Designing a minibinder for a DUF4258 domain-containing protein

The target is a DUF4258 domain-containing protein from unclassified Chloroflexota.

Target sequence: MSDQHIIFRVHAIQRMFERGISEKNVKKVLQTGEMIEDYSDEMPFPGGLMLGRHGSRPLHVVASETANPDELVIITVYEPAPSHWKSNFKSRKP

Starting binder: QSLREAVEEILYPYFKDNPKLFEYAVDLFEDMGQILLSYGNSIEGIAEAVKEVAEENAEKLANMTEDDLDEQAPYFFYRMMRLLRAQ

In silico complex, binder last:
Amino acid sequence: MSDQHIIFRVHAIQRMFERGISEKNVKKVLQTGEMIEDYSDEMPFPGGLMLGRHGSRPLHVVASETANPDELVIITVYEPAPSHWKSNFKSRKP
Amino acid sequence: QSLREAVEEILYPYFKDNPKLFEYAVDLFEDMGQILLSYGNSIEGIAEAVKEVAEENAEKLANMTEDDLDEQAPYFFYRMMRLLRAQ
């Protein structure tokens, strides 16, 4: 994990900027966060939806390795809405 | 044809009335598609997977926000993976 090249495409960076989420915030989630949806049966490499926090802010990071295991692509990053997620931000509301 | 151009052609009908959301959706699906390219899938195969995902979600796509698309991205991505494996 710590040796991977984290790839932020320009448009992902723009969304992070609009939402006040830094690359450092995302890297922290990747290092210390919890995988809350794991689709590794669909993908041969670690990837899925990760939950972490920056201060009191919950952050969800959607990431996947490429076929190059040194690369991890950030697909998107968002602060989960309480209207869509249970209070632990690990389970979706119906 | 580039991956982006293929994704644009497929998604345009679903987002034609909302250009900002269209651009966002194209960016998101292209990013996912680039990962799938790295696994050795063809642009044509990925485009077919995007098309199937869009058709499966046609009514929802018209009513999604950018935030909705973000929350659905892992679902879309893994659905495309399953579709590509079935090809």
């Amino acid at each position: 994990m710590s040796d991977q090249h984290i790839i932020f495409r320009v448009h992902a960076i723009q969304r992070m900027f609009e939402r006040g989420i830094s690359e450092k915030n995302v890297k922290k989630v990747l290092q210390t966060g919890e995988m809350i949806e794991d689709y590794s049966d669909e993908m041969p490499f670690p990837g899925g939806l990760m939950l972490g926090r920056h201060g009191s802010r919950p952050l969800h990071v959607v990431a996947s390795e490429t076929a190059n295991p040194d690369e991890l692509v950030i697909i998107t990053v968002y602060e989960p809405a309480p209207s869509h997620w249970k209070s632990n931000f690990k389970s979706r509301k119906p | 044809q580039s991956l982006r151009e293929a994704v644009e052609e497929i998604l345009y009908p679903y987002f034609k009335d909302n250009p900002k959301l269209f651009e966002y959706a194209v960016d998101l699906f292209e990013d996912m598609g680039q990962i799938l390219l790295s696994y050795g899938n063809s642009i044509e195969g990925i485009a077919e997977a995007v098309k199937e995902v869009a058709e499966e979600n046609a009514e929802k796509l018209a009513n999604m926000t950018e935030d909705d698309l973000d929350e659905q991205a892992p679902y879309f991505f893994y659905r495309m993976m399953r579709l590509l494996r079935a090809q």

All structures and binding effects here are computed predictions, not laboratory measurements.

Step 1. Binder Asp68 grazes target His84, Ala73 grazes target Ile75 and Thr76, and Arg85 forms a salt bridge and hydrogen bond with target Glu42. Would you expect p.Asp68Gln + p.Ala73His + p.Arg85Trp to loosen the binder's hold? Result: Yes, the predicted hold loosens, and the starting design stays. Gln68 rests against target His84, His73 against target His11, Ile75 and Thr76, and Trp85 against target Pro44. The larger side chains may disturb the fit, though none is tested alone.

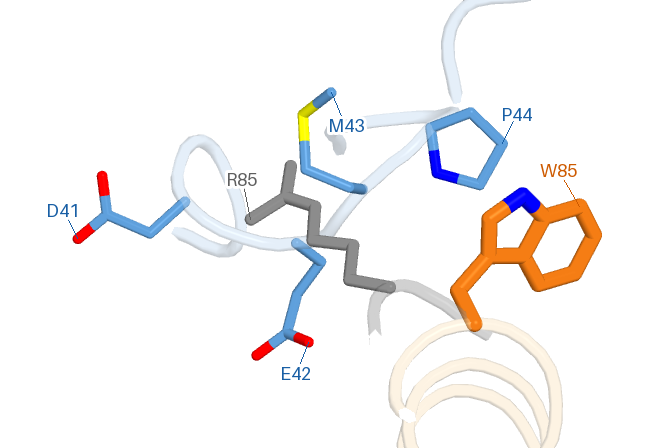
Position 85 in p.Arg85Trp, with the old side chain gray, the new one orange and target residues Asp41 to Pro44 blue. Each close-up shows one of several predicted models, with close polar atoms joined by dashes; only those that persist from model to model count as bonds in the text.

Step 2. Gln34, on the binder's second helix, only brushes target Arg9. Should the p.Gln34Met variant bind worse than the current lead? Result: No, it is predicted to bind better and becomes the lead. Met34 also just brushes that arginine, so the contacts do not explain the gain.

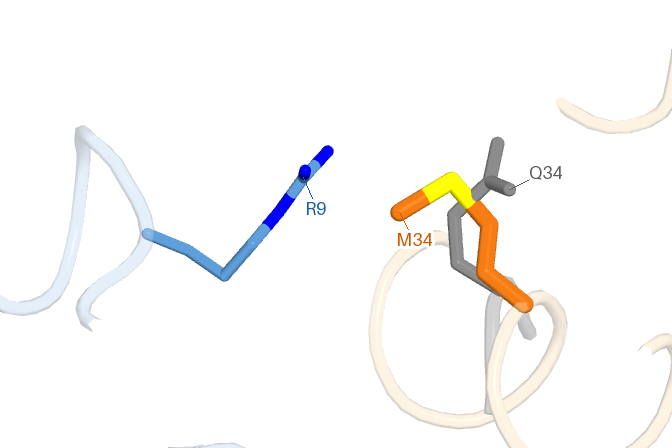
The p.Gln34Met substitution beside target Arg9.

Step 3. Binder Met32 lies against target Ile75, while Asn41, in a binder loop, has no lasting target contact. Does p.Met32Gln + p.Asn41His weaken or strengthen binding? Result: It greatly weakens predicted binding and is dropped. Gln32 hardly reaches target Ile75, and His41 makes no stable contact. A polar amide probably suits this hydrophobic spot poorly, though the loop change may contribute.

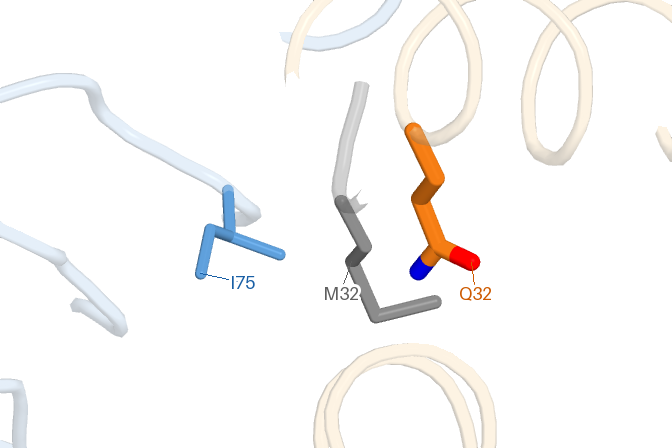
The p.Met32Gln substitution beside target Ile75.

Step 4. Binder Ile35 sits on target strand residues Ser64, Val73 and Ile75, and binder Arg82 pairs with target Glu42. Would you expect p.Ile35Leu + p.Arg82Tyr to loosen the hold? Result: Yes, the modelled hold is much looser, so the lead stays. Leu35 trades target Ser64 for Thr66, and neutral Tyr82 loses the salt bridge. Either altered shape or lost charge could be responsible.

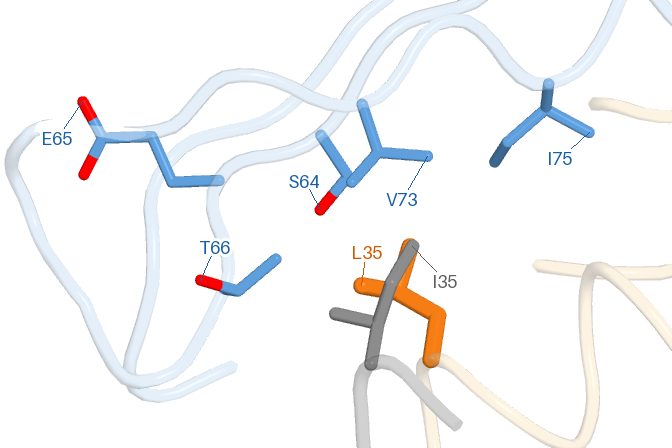
The p.Ile35Leu substitution among target Ser64, Thr66, Val73 and Ile75.

Step 5. Binder Asp31 forms a salt bridge with target Arg9 and a hydrogen bond with target His11. Binder Tyr39 covers target Phe45, Thr66 and Ala67, hydrogen-bonding to the Thr66 backbone, and binder Glu66 pairs with target Arg15. Should p.Asp31Val + p.Tyr39Ile + p.Glu66Asp bind worse than the current lead? Result: Yes, it is predicted to bind worse and is set aside. Val31 touches target Arg9 and Ile75, and Asp66 keeps its salt bridge. Ile39 meets only target Pro44 and Phe45, so losing tyrosine's reach and hydroxyl is a plausible cause.

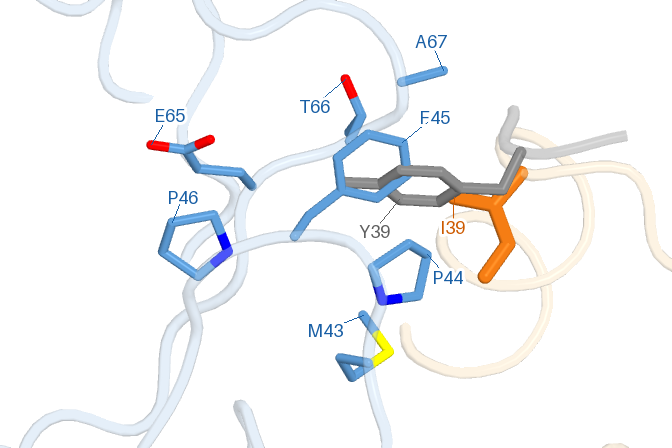
The p.Tyr39Ile substitution with target Pro44, Phe45, Thr66 and Ala67.

Step 6. Binder Asp31 engages target Arg9 and His11, while binder Arg85 touches target Met43 and hydrogen-bonds to the target Glu42 backbone. Does p.Asp31Ala + p.Arg85Lys weaken or strengthen binding? Result: Neither; predicted binding is about steady, and the lead stays. Ala31 still touches target Arg9, and Lys85 skims target Asp41 and Glu42. The lost polar bonds appear dispensable, unless the two effects cancel.

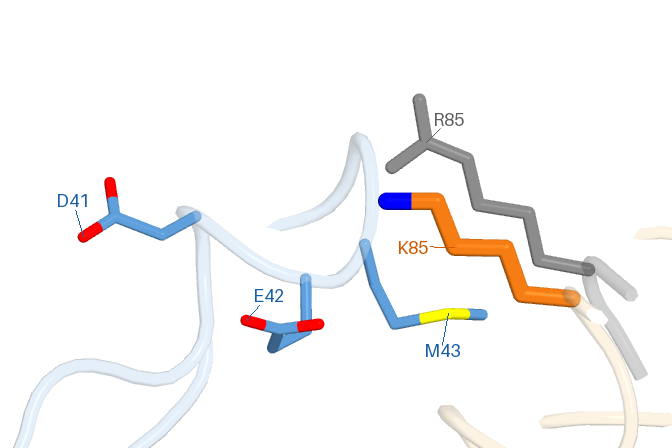
The p.Arg85Lys substitution near target Asp41, Glu42 and Met43.

Step 7. Binder Tyr24 lies against target His11 and Arg15 and hydrogen-bonds to target Thr76. Binder Met81 contacts target Tyr39, Met43 and Phe45. Would you expect p.Tyr24Ala + p.Met81Arg to loosen the hold? Result: No, the predicted hold tightens, and this becomes the lead. Ala24 bonds to target His11 through its backbone, as binder Asp31 and Asp70 also gain hydrogen bonds to that residue. Arg81 still lies along target Tyr39 and Met43. Removing the ring may let the binder settle around the histidine, but the credit belongs to the pair.

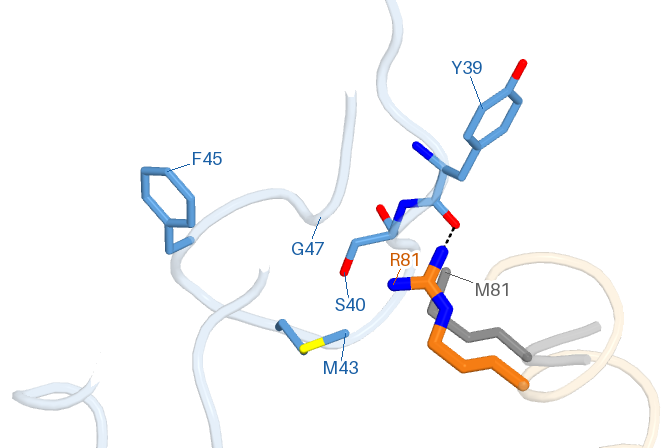
The p.Met81Arg substitution with target Tyr39, Met43 and Phe45.

Step 8. Binder Leu28 touches target His11. Binder Glu71 rests on target Tyr78 and hydrogen-bonds to target His84 and Arg92, while binder Tyr75 has no persistent contact. Should p.Leu28Thr + p.Glu71Leu + p.Tyr75Phe bind worse than the current lead? Result: Yes, far worse in the prediction, so it is dropped. Thr28 scarcely reaches the target, and Phe75 stays out of contact. Leu71 touches target His84 and Trp85 without hydrogen bonds. Those bonds, and others lost around target His11, may account for the decline.

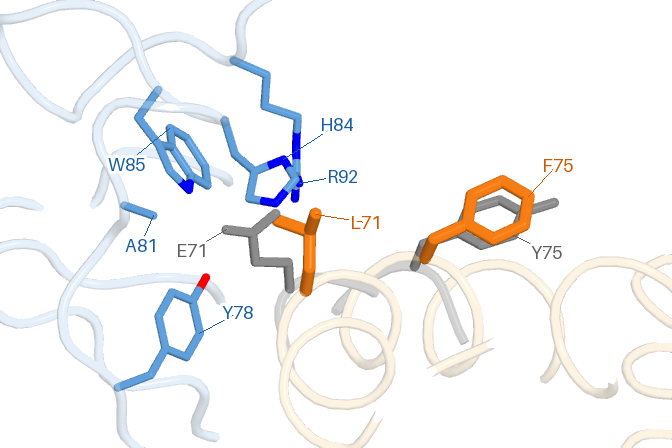
The p.Glu71Leu + p.Tyr75Phe substitutions with target Tyr78, His84, Trp85 and Arg92.

Step 9. Binder Leu28 meets target His11, binder Glu71 reaches target Tyr78, His84 and Arg92, and binder Phe77 covers target Ser64 and Ile75. Does p.Leu28Trp + p.Glu71Asp + p.Phe77Ile weaken or strengthen binding? Result: It sharply weakens computed binding, and the lead stays. Trp28 adds target Ile75, Ile77 swaps target Ser64 for Tyr39, and Asp71 keeps only a hydrogen bond to target His84. Glutamate's length may matter as well as its charge, though both hydrophobic replacements could also fit badly.

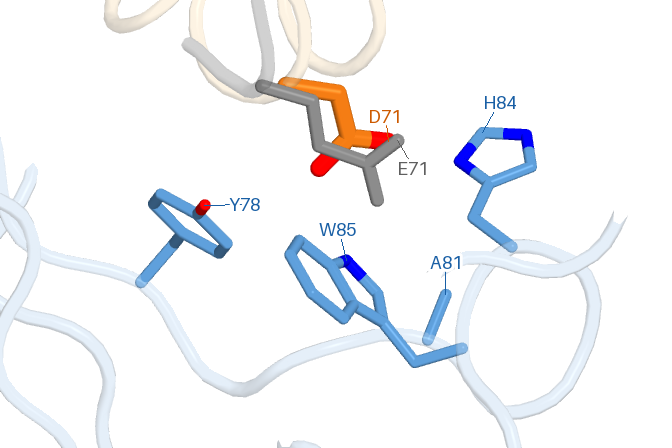
The p.Glu71Asp substitution with target Tyr78, Ala81, His84 and Trp85.

Step 10. Binder Ala24 and Asp31 hydrogen-bond to target His11, and Asp31 also pairs with target Arg9. Binder Leu36 has no regular target contact. Would you expect p.Ala24Leu + p.Asp31Glu + p.Leu36Ala to loosen the hold? Result: No, the modelled hold tightens, and all three are carried forward. Leu24 keeps the backbone bond and nestles against target His11, Gln14 and Arg15. Glu31 touches target Arg9 without a salt bridge, and Ala36 meets target Phe45. Closer packing at positions 24 and 36 is a plausible explanation.

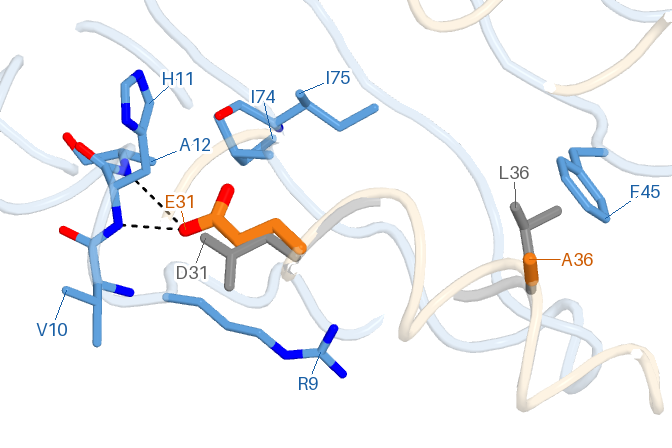
The p.Asp31Glu + p.Leu36Ala substitutions with target Arg9, His11 and Phe45.

Step 11. Asp70, on the binder's fourth helix, forms salt bridges with target Arg15 and Arg19 and hydrogen bonds with target His11 and Thr76. Should p.Asp70Val bind worse than the current lead? Result: Yes, it is predicted to bind worse and is not kept. Val70 fits against target Arg15, Thr76 and Tyr78 but makes none of those bonds. This lone substitution suggests that the positively charged patch needs a well-placed carboxylate.

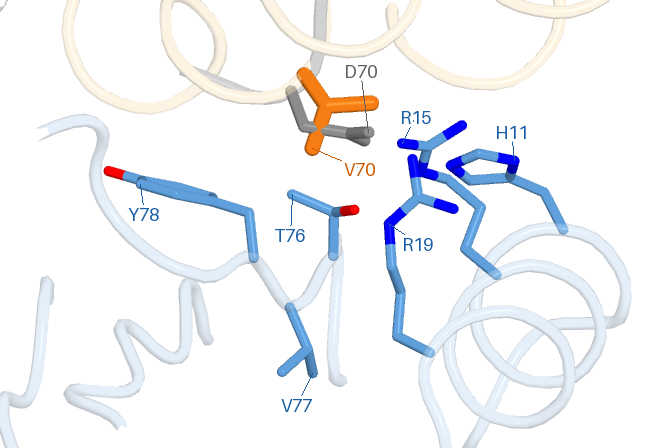
The p.Asp70Val substitution with target His11, Arg15, Arg19 and Thr76.

Step 12. Binder Leu24 lies against target His11, Gln14 and Arg15, while binder Glu31 touches target Arg9 and Met34 grazes it. Does p.Leu24Asn + p.Glu31Asp + p.Met34Gln weaken or strengthen binding? Result: It weakens predicted binding, and the lead stays. Asp31 regains its salt bridge and Gln34 leans on target Arg9, but Asn24 keeps only the backbone bond to target His11. Losing leucine's packing and undoing step 2 could both contribute.

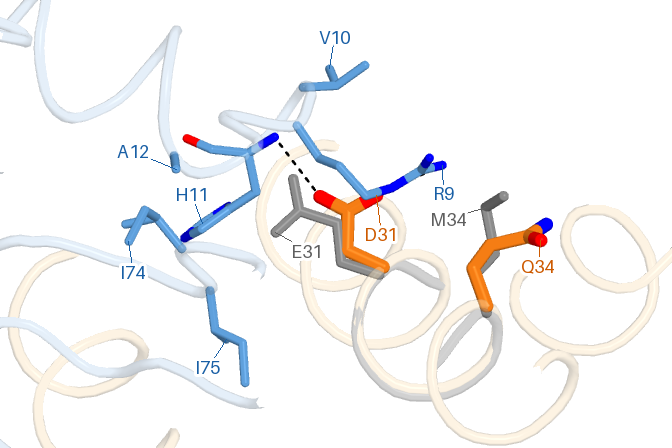
The p.Glu31Asp + p.Met34Gln substitutions near target Arg9, Val10 and His11.

Step 13. Binder Leu24 contacts the target helix at His11, Gln14 and Arg15. Binder Asp70 bridges target Arg15 and Arg19, and binder Glu71 engages target Tyr78, Ala81 and His84. Would you expect p.Leu24Met + p.Asp70Glu + p.Glu71Lys to loosen the hold? Result: Yes, the predicted hold loosens greatly, so the variant is dropped. Met24 touches only target Arg15. Glu70 keeps target Arg19 and Thr76 but loses Arg15 and His11, and Lys71 no longer hydrogen-bonds to target Ala81 or His84. A longer acid beside a reversed charge probably disrupts this polar network.

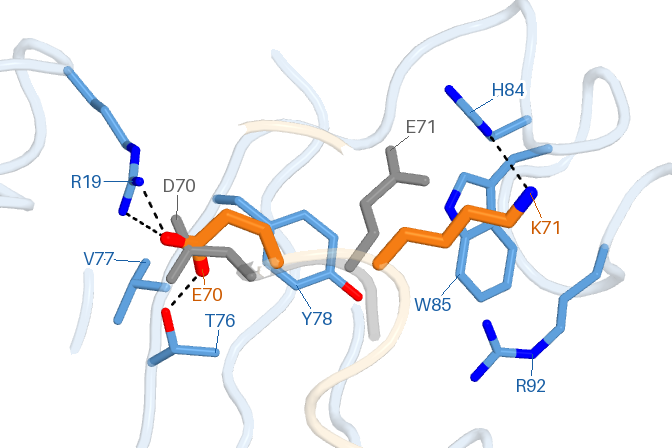
The p.Asp70Glu + p.Glu71Lys substitutions with target Arg19, Thr76, Tyr78 and His84.

Step 14. Binder Ile35 sits on target Ser64, Val73 and Ile75. Binder Arg81 touches target Tyr39 and Phe45 and hydrogen-bonds to that tyrosine's backbone. Should p.Ile35Phe + p.Arg81Met bind worse than the current lead? Result: Yes, the prediction is worse, and the lead stays. Phe35 spreads onto target Phe45 and Thr66, while Met81 meets only target Pro44. Binder Ser38 and Tyr39 each lose a bond to the target backbone, so the ring may crowd its neighbors, although losing arginine may also matter.

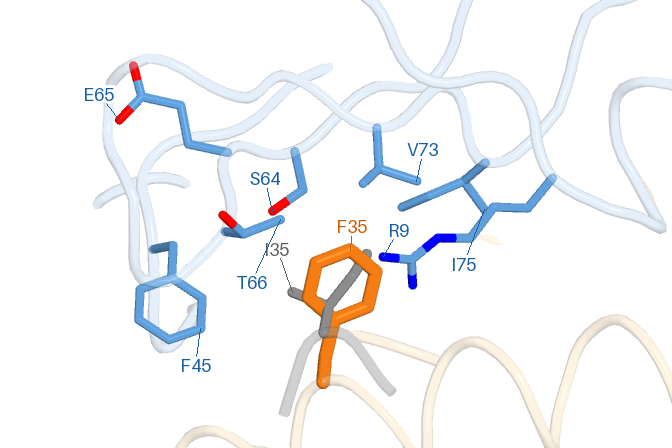
The p.Ile35Phe substitution among target Phe45, Ser64, Thr66, Val73 and Ile75.

Step 15. Binder Glu31 rests against target Arg9. Does p.Glu31Ser weaken or strengthen binding? Result: Neither; computed binding stays about level, and the lead keeps glutamate. Ser31 still touches the arginine, which suggests, as step 6 does, that this position needs no negative charge.

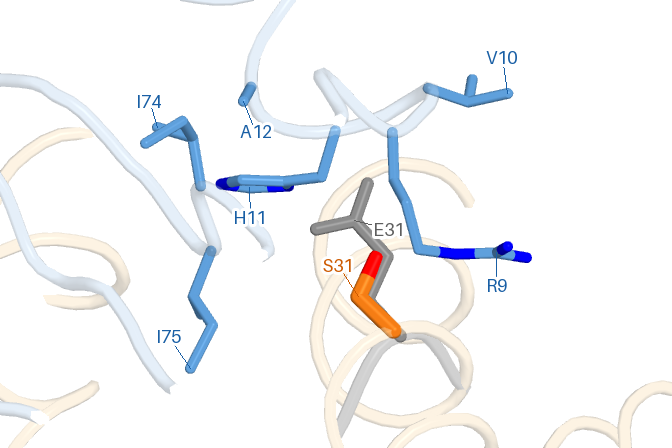
The p.Glu31Ser substitution near target Arg9, Val10 and His11.

Step 16. Binder Tyr39 spans target Pro44, Phe45, Thr66 and Ala67 and hydrogen-bonds to the target backbone at Glu65 and Thr66. Binder Glu66 pairs with target Arg15, and binder Leu69 skims target His11. Would you expect p.Tyr39Asp + p.Glu66Asp + p.Leu69Glu to loosen the hold? Result: Yes, the modelled hold is far looser, and the lead stays. Asp39 touches only target Phe45. Glu69 gains a salt bridge to target Arg15, but binder Asp66 and Asp67 lack theirs. Losing tyrosine is again a suspect, though step 5 also shares p.Glu66Asp.

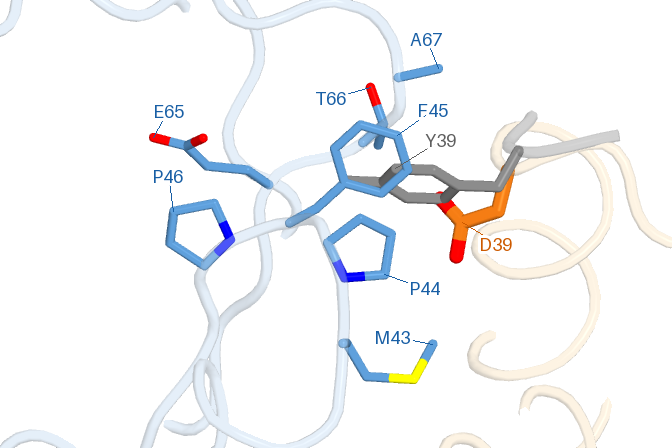
The p.Tyr39Asp substitution with target Pro44, Phe45, Glu65 and Thr66.

Step 17. Binder Ile35 fits against target Ser64, Val73 and Ile75. Should p.Ile35Leu bind worse than the current lead? Result: Yes, it is predicted to bind worse and is not kept. Leu35 gains target Phe45 and Thr66 but leaves Ile75. The two side chains are equal in size, so isoleucine's branching probably suits this surface better.

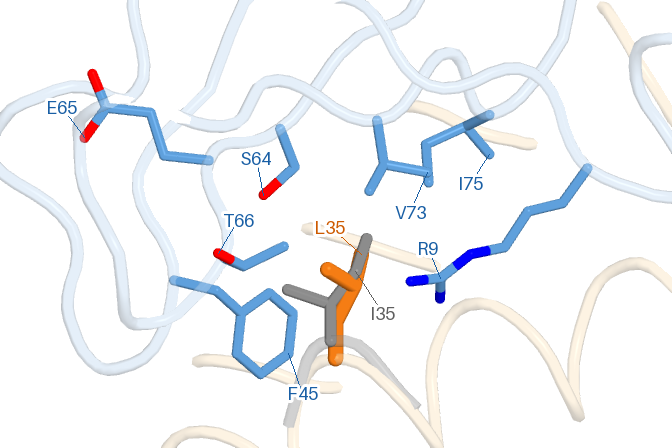
The p.Ile35Leu substitution with target Phe45, Ser64, Thr66, Val73 and Ile75.

The best design overall comes from step 10 and carries p.Tyr24Leu + p.Asp31Glu + p.Gln34Met + p.Leu36Ala + p.Met81Arg. It is predicted to bind far better than the start, with a confidently modelled interface.

Final binder: QSLREAVEEILYPYFKDNPKLFELAVDLFEEMGMIALSYGNSIEGIAEAVKEVAEENAEKLANMTEDDLDEQAPYFFYRMRRLLRAQ

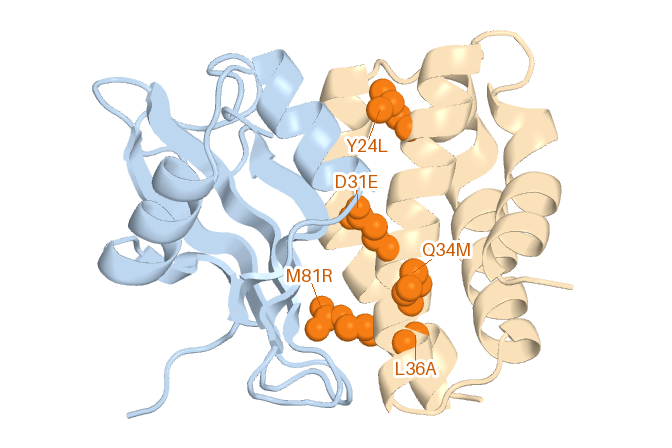
The final complex, with the target pale blue, the binder pale orange and side chains that differ from the start as orange spheres.

What does this target want? The predictions favor a binder that covers its hydrophobic strand surface and complements its arginines. Single substitutions give the clearest evidence: binder Ile35 for target Ser64, Val73 and Ile75, binder Asp70 for target Arg15 and Arg19, and binder Met34, whose benefit is unexplained. Binder position 31 tolerates a small neutral side chain.

Grouped substitutions suggest, less firmly, keeping binder Leu24 and Leu28 by target His11, Met32 and Phe77 on target Ile75, and Ala36 and Arg81 by target Phe45. They also favor binder Tyr39 for packing and hydrogen bonds to the target backbone, Glu71 for target Tyr78 and His84, and Arg82 for target Glu42. The predictions argue against leucine or phenylalanine at binder position 35, losing tyrosine at 39, and changing the charge or length of the acids at 70 and 71.